Biochemist: The target is S-adenosylmethionine decarboxylase proenzyme from the TACK group: MRELGRHLILEFFECDPRVLNDMKLLENMLLKAAEKAEVKVVGKAFHKFAPQGVTGIIIVAESHFSIHTWPEYGYAAIDIFTCGNTAKPEKAYEEIEKVLKPKRVSMTEMKRGIIEVAEEIKVVRRA

The starting nanobody, numbered sequentially along its chain, is: QLQLQESGPGLVKPSETLSLTCTVSGGSIGFSPVRLGWIRQPPGKGLEWIGHINAKGDTNYNPSLENRVTISVDTSKNQFSLKLSSVTAADTAVYYCARSNSYRRDSAEVPFDYRGQGTLVTVSS

Modelled complex:
Amino acid sequence: MRELGRHLILEFFECDPRVLNDMKLLENMLLKAAEKAEVKVVGKAFHKFAPQGVTGIIIVAESHFSIHTWPEYGYAAIDIFTCGNTAKPEKAYEEIEKVLKPKRVSMTEMKRGIIEVAEEIKVVRRA
Amino acid sequence: QLQLQESGPGLVKPSETLSLTCTVSGGSIGFSPVRLGWIRQPPGKGLEWIGHINAKGDTNYNPSLENRVTISVDTSKNQFSLKLSSVTAADTAVYYCARSNSYRRDSAEVPFDYRGQGTLVTVSS
Repeated sequence: MRELGRHLILEFFECDPRVLNDMKLLENMLLKAAEKAEVKVVGKAFHKFAPQGVTGIIIVAESHFSIHTWPEYGYAAIDIFTCGNTAKPEKAYEEIEKVLKPKRVSMTEMKRGIIEVAEEIKVVRRA
Repeated sequence: QLQLQESGPGLVKPSETLSLTCTVSGGSIGFSPVRLGWIRQPPGKGLEWIGHINAKGDTNYNPSLENRVTISVDTSKNQFSLKLSSVTAADTAVYYCARSNSYRRDSAEVPFDYRGQGTLVTVSS
């Protein structure tokens, strides 16, 4: 049985509030993380809330990277969801950790799309 | 399913080096936040942490053991190891390998989420 994707669900604690509130910095961070993970970016959306906090997502051909920040708690919720055999989500994680520099991290890894099939199906998705 | 399995000699002579390997299956050890560790339980006593390592090779050792302990990782084999030098009878214990998916940068101790079944190592002539 082979999963369709890997989903890293990350809790970053005790980050610098100024970094968590910098939407352009966070956008550049996620774009660089996608480059390091060797996934193709096909879209993005970022929003900065009043008085603070950022929600951002990049859409990749394999899935998505997303972040939601609460600068008032020094906290970020991060998703790294990748599909296929060629993505390197560990490299995306390393870039994000380098930029956000959390003092405490918790991670859950989920295998997504565990599907039982009678015979192997080969479909190549095109962006 | 994620599984951890200890392997190595069950009998080690005094003054020699205790050497154990943990093989991890059902999950990669190549992630930075993953901590890979060793704990032991001497007969009739509580658990004692030995140390841990991450995929980058950053180690933290129990200060009472640090001059005799080496923990190493081989991500290509999905394995990590313990070497404890100059053993005495006091090092007789059940040894467990363990894994945590969380860490604090300002703390040497981690809560291990997963643990192997353990292997008894006896230090005796």

Structural biologist: All structures and binding effects here are computed predictions, not laboratory measurements.

Biochemist: Tell me plainly whether F31E+N101Y+Y103H helps or harms binding.

Structural biologist: It harms predicted binding greatly. Originally, binder Phe31 in CDR1 rests against target Arg6, Leu8, Glu90, Met107 and Glu109, while Asn101 and Tyr103 in CDR3 pair backbones with target Met107 and Val105. The variant has no reliable placement. Glutamate near two target glutamates may be unfavorable, but the edits cannot be separated.

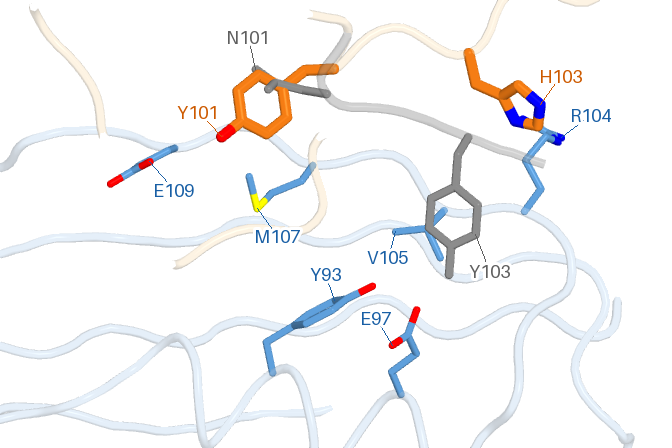
Y103H and N101Y overlaid on the earlier pose near target Glu97, Val105 and Met107, with old side chains gray, new ones orange and target residues blue. These views use one predicted model apiece and draw its polar contacts as dashes; the text counts only contacts that most of the models share.

Biochemist: With G30A, would the binder hold on more firmly?

Structural biologist: No, about as firmly as before, by prediction. Gly30 in CDR1 only grazes target Glu90, and alanine finds no lasting contact. Binder Asn101 adds a hydrogen bond to the target's Met107 backbone without evident benefit, so the starting design stays.

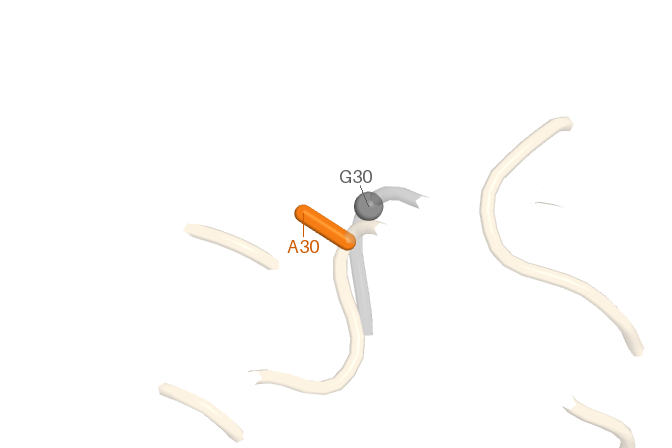
G30A, with no target residue close enough to draw.

Biochemist: Does S32Y+S102G+Y103W make the binder less effective?

Structural biologist: No, it is predicted to be about equally effective, and is not kept. Binder position 32 still touches target Tyr93, while Gly102 largely loses contact with target Ser106. Trp103 preserves the backbone pairing and hydrogen-bonds to target Tyr93 instead of Glu97, suggesting that another hydrogen-bonding aromatic can fit here.

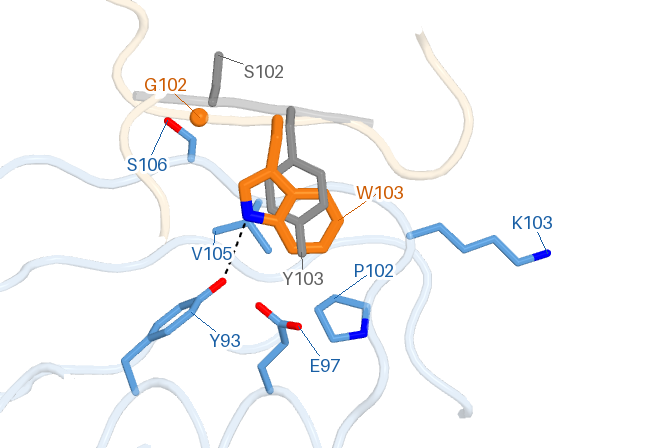
Y103W and S102G beside target Tyr93, Glu97, Val105 and Ser106.

Biochemist: Is F31H affinity-enhancing, affinity-reducing or affinity-neutral?

Structural biologist: Affinity-reducing, in the prediction. Its placement is too uncertain to assign new contacts. Histidine is smaller and more polar than phenylalanine, so it probably suits the greasy patch around target Leu8 and Met107 less well.

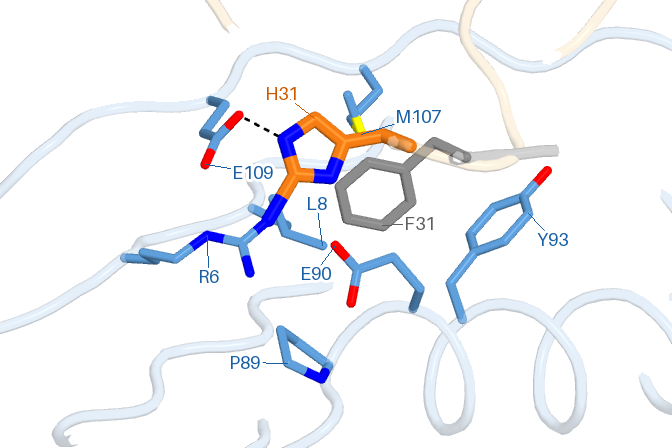
F31H among target Arg6, Leu8, Glu90, Met107 and Glu109.

Biochemist: Does V34W+Y103L help or harm?

Structural biologist: It harms modelled binding, and no dependable pose emerges. Binder Val34 only brushes target Met107, and tryptophan may be too bulky there. Leucine cannot reproduce the hydrogen bond from binder Tyr103 to target Glu97. Either edit could be responsible.

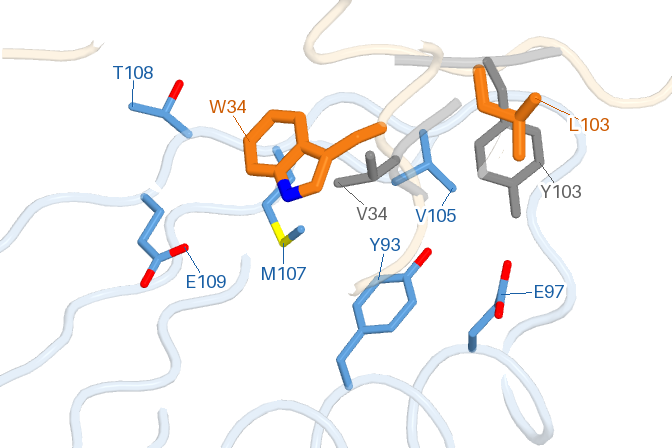
Y103L and V34W near target Glu97, Val105 and Met107.

Biochemist: Would F31Y+R105K give a firmer hold?

Structural biologist: No, the expected hold is about the same. Binder Tyr31 keeps a ring against target Leu8 and Met107 and hydrogen-bonds to Glu109. In CDR3, Lys105 retains backbone pairing with target Lys103 but loses arginine's bond to the Pro102 backbone. Gains and losses may cancel, and the starting design remains the best design so far.

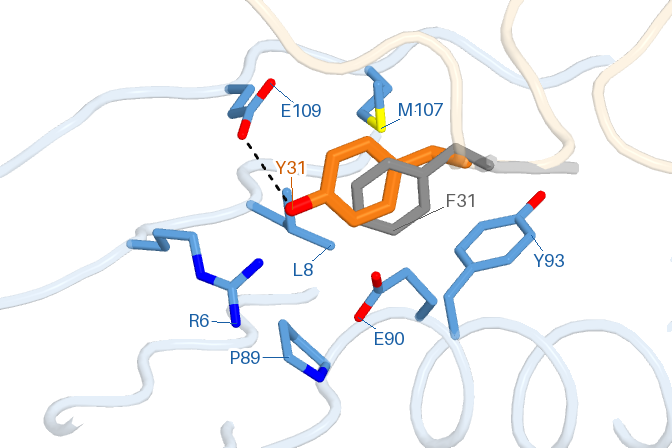
F31Y beside target Leu8, Pro89, Met107 and Glu109.

Biochemist: Does K56R+R104D+S107R render the binder less effective?

Structural biologist: No, more effective by prediction, and it becomes the best design so far. In CDR2, Arg56 forms a salt bridge with target Glu97, which lysine hardly reaches. Binder Asp104 gives up a salt bridge to target Glu14 but removes a positive charge beside the target's own Arg104. Binder position 107 makes no stable contact either way. Better charge matching plausibly explains the gain, though no edit is isolated.

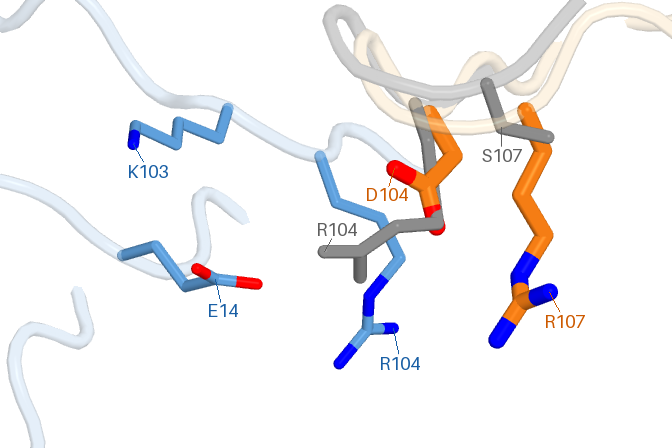
R104D and S107R with target Glu14, Lys103 and Arg104.

Biochemist: How would you categorise G26P+S32D+N101D?

Structural biologist: As reducing predicted affinity. Binder Pro26 loses glycine's backbone hydrogen bond to target Lys111. Asp32 leaves target Tyr93 and puts negative charge near Glu97, while Asp101 keeps asparagine's contacts with target Met107. The lost bond and repulsion may outweigh a new salt bridge from binder Arg105 to Glu97.

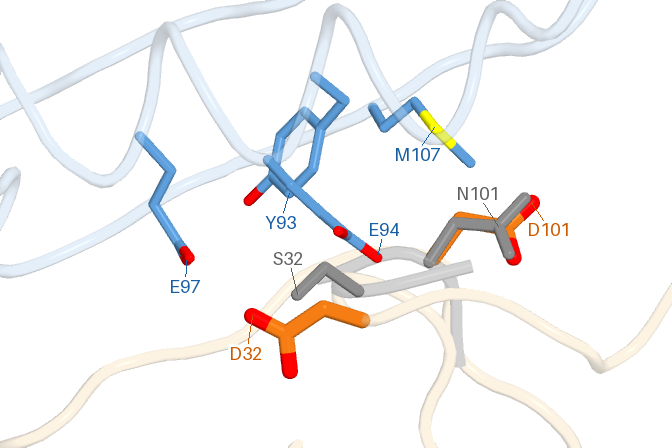
N101D and S32D near target Tyr93, Glu94, Glu97 and Met107.

Biochemist: Plainly, does N101Y alone help or harm?

Structural biologist: It harms computed binding. Tyrosine still touches target Met107 and gains a hydrogen bond to Glu109, but asparagine's backbone pairing with Met107 disappears. I infer that a large ring fits poorly where CDR3 runs alongside the target strand.

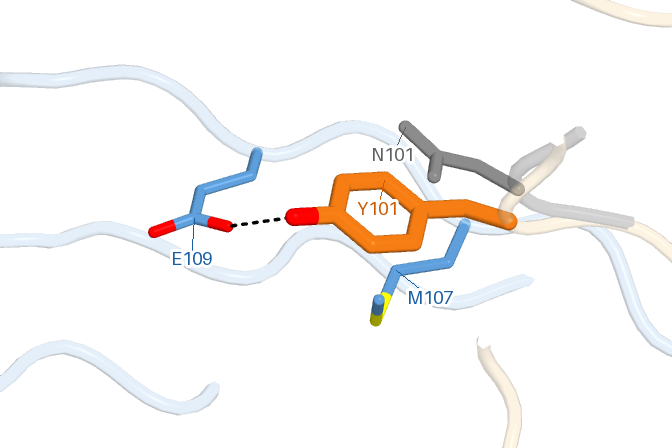
N101Y beside target Met107 and Glu109.

Biochemist: Would the binder grip more firmly with V34M+Y103D?

Structural biologist: No, far less firmly, the prediction says, and it has no trustworthy pose. Binder Val34 has little contact to lose, but Tyr103 lies against target Glu97 and Val105. Aspartate removes that ring and would bring like charges together, a plausible cause, although Met34 may contribute.

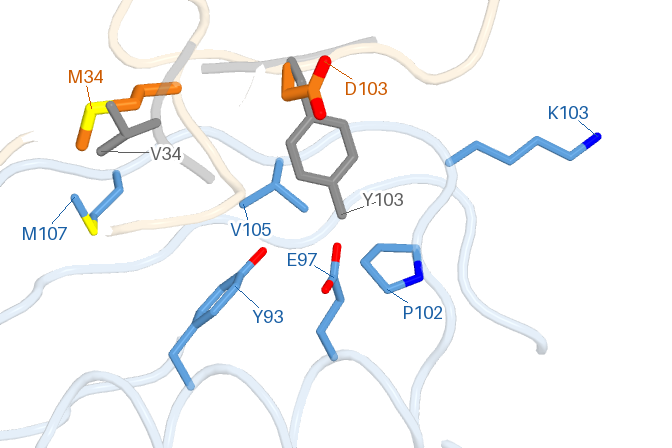
Y103D and V34M near target Glu97, Val105 and Met107.

Biochemist: Is the binder less effective with P33V+R56Y?

Structural biologist: No, it is predicted to be more effective, and both edits carry forward. In CDR1, Val33 keeps proline's contacts with target Tyr93 and Met107 and adds Val105, a good hydrophobic match. Binder Tyr56 trades the Glu97 salt bridge for a hydrogen bond to target Glu94. Binder Ser28 and Ser32 gain bonds to target Glu90 and Glu97. This comparison alone cannot divide the credit.

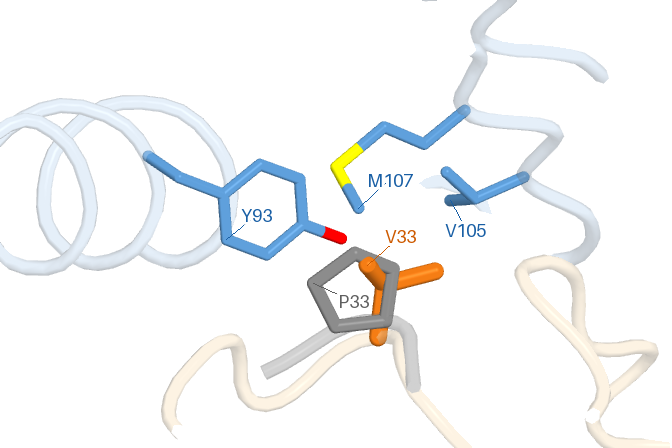
P33V against target Tyr93, Val105 and Met107.

Biochemist: Categorise Y103F+D104F for me.

Structural biologist: Strongly affinity-reducing, as modelled. Binder Phe103 keeps the packing and backbone pairing but lacks the hydroxyl that bonds to target Glu97. Phe104 still touches target Arg104, now without a complementary charge. Both polar groups may matter.

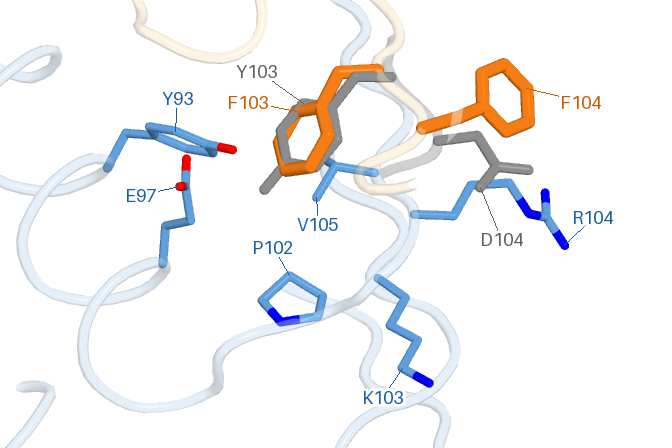
Y103F and D104F beside target Glu97, Arg104 and Val105.

Biochemist: Does N101W help binding or harm it?

Structural biologist: It harms predicted binding severely. Tryptophan retains the backbone bond and packing with target Met107 and also reaches Thr108 and Glu109, so the contacts don't explain the drop. As with tyrosine, bulk may be the difficulty.

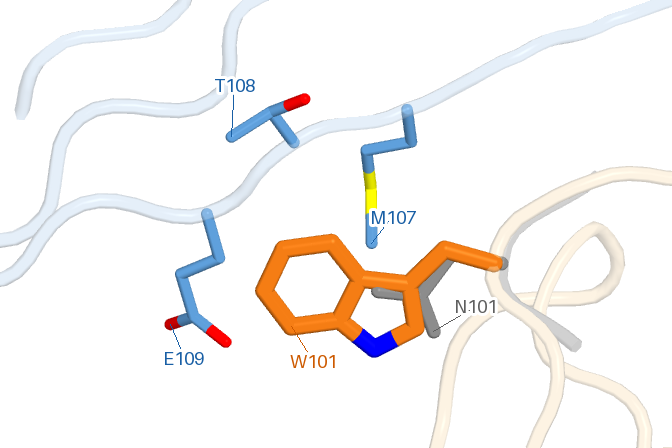
N101W beside target Met107, Thr108 and Glu109.

Biochemist: Would Y56R make the hold firmer?

Structural biologist: Yes, firmer by prediction, making this the best design so far. Binder Arg56 forms salt bridges with both target Glu94 and Glu97, where tyrosine bonds only to Glu94, and binder Ser32 switches from Glu97 to Glu94. This design differs from the earlier Arg56 best only by P33V, so valine earns credit too.

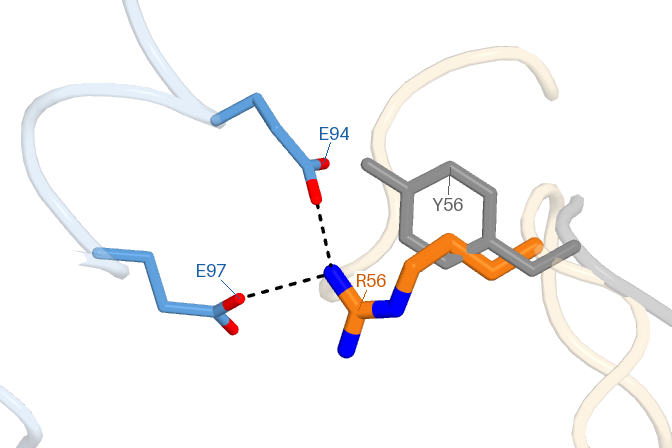
Y56R with target Glu94 and Glu97.

Biochemist: Does R56Y+R99K+S102M leave the binder less effective?

Structural biologist: Yes, much less effective in the prediction. Binder Tyr56 forfeits both salt bridges, Lys99 loses arginine's faint contact with target Met107 and Glu109, and Met102 touches target Ser106 as serine does. Tyrosine is already the less favored choice at 56, and the CDR3 edits may add to the cost.

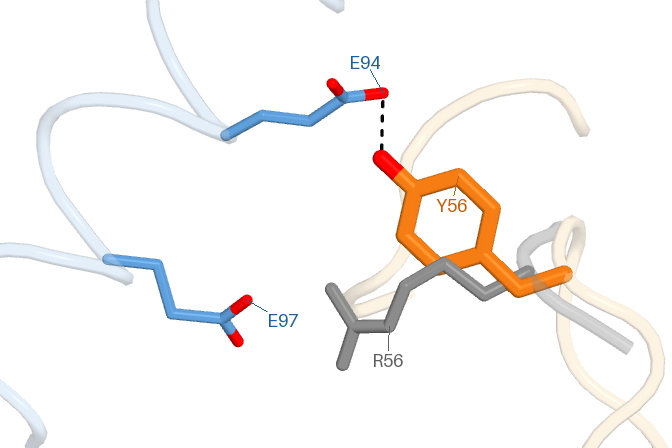
R56Y with target Glu94 and Glu97.

Biochemist: Is Y103Q+D104S enhancing, reducing or neutral?

Structural biologist: It sharply reduces expected affinity. Binder Gln103 keeps the hydrogen bonds to target Glu97 and the Val105 backbone but loses the ring's packing, while Ser104 scarcely reaches target Arg104. Hydrogen bonds alone seem insufficient along this stretch.

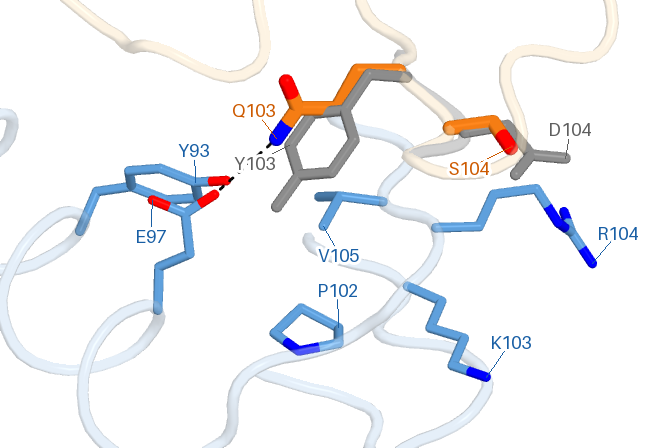
Y103Q and D104S near target Glu97, Arg104 and Val105.

Biochemist: Tell me whether Y103D+D106E helps or harms.

Structural biologist: It harms modelled binding. Binder Asp103 keeps only the backbone bond to target Val105, losing tyrosine's packing and its bond to Glu97. At binder position 106, aspartate just brushes target Lys103, whereas glutamate approaches the like-charged target Glu14. Both changes could hurt.

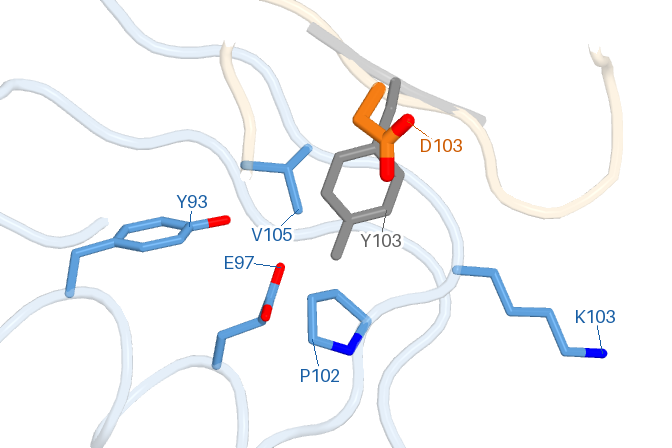
Y103D near target Tyr93, Glu97 and Val105.

Biochemist: With V33P+R56K+D104R, would the binder hold more firmly?

Structural biologist: No, far less firmly, as computed. Binder Pro33 touches the same residues as valine here, so contacts alone don't explain valine's advantage. Lys56 loses both salt bridges, and binder Arg104 regains target Glu14 but again sits beside target Arg104. Poorer charge matching probably contributes.

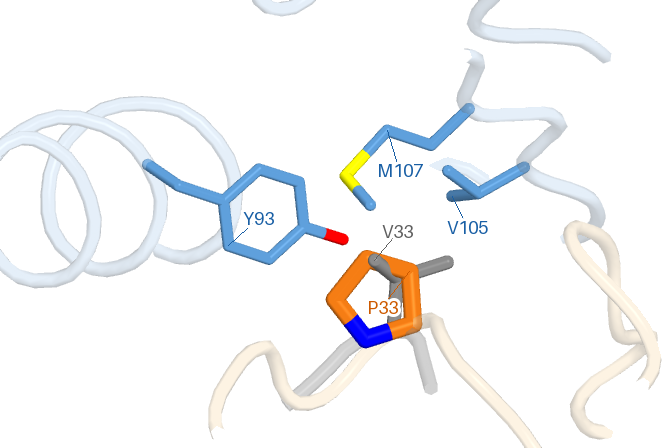
V33P against target Tyr93, Val105 and Met107.

Biochemist: Which design is best overall?

Structural biologist: The one carrying P33V+K56R+R104D+S107R. It has a confidently modelled interface and is predicted to bind far better than the start: QLQLQESGPGLVKPSETLSLTCTVSGGSIGFSVVRLGWIRQPPGKGLEWIGHINARGDTNYNPSLENRVTISVDTSKNQFSLKLSSVTAADTAVYYCARSNSYDRDRAEVPFDYRGQGTLVTVSS

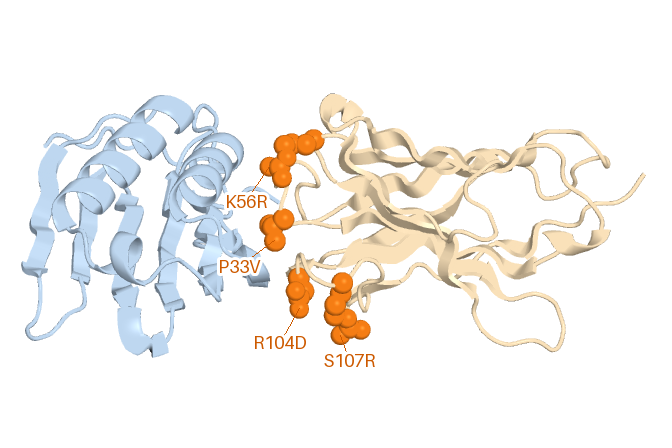
The final complex, with the target pale blue, the binder pale orange and side chains that differ from the start as orange spheres.

Biochemist: What does this target want from a binder?

Structural biologist: The predictions favor hydrophobic CDR1 side chains over target Leu8, Tyr93, Val105 and Met107: phenylalanine, or perhaps tyrosine, at 31 and valine at 33. Facing the acidic target helix, they favor Arg56 bridging Glu94 and Glu97, with binder Ser28 and Ser32 supplying hydrogen bonds.

In CDR3, positions 101, 103 and 105 pair backbones with the target strand. The favored side chains are a compact asparagine at 101, a hydrogen-bonding aromatic such as tyrosine at 103, and aspartate at 104 beside target Arg104, although the last two preferences rest on combined edits. Binder Arg107 comes along without a demonstrated role.

The predictions argue against histidine at 31 and large rings at 101 and, less directly, against acids at 31, 32 or 103 and a positive charge at 104.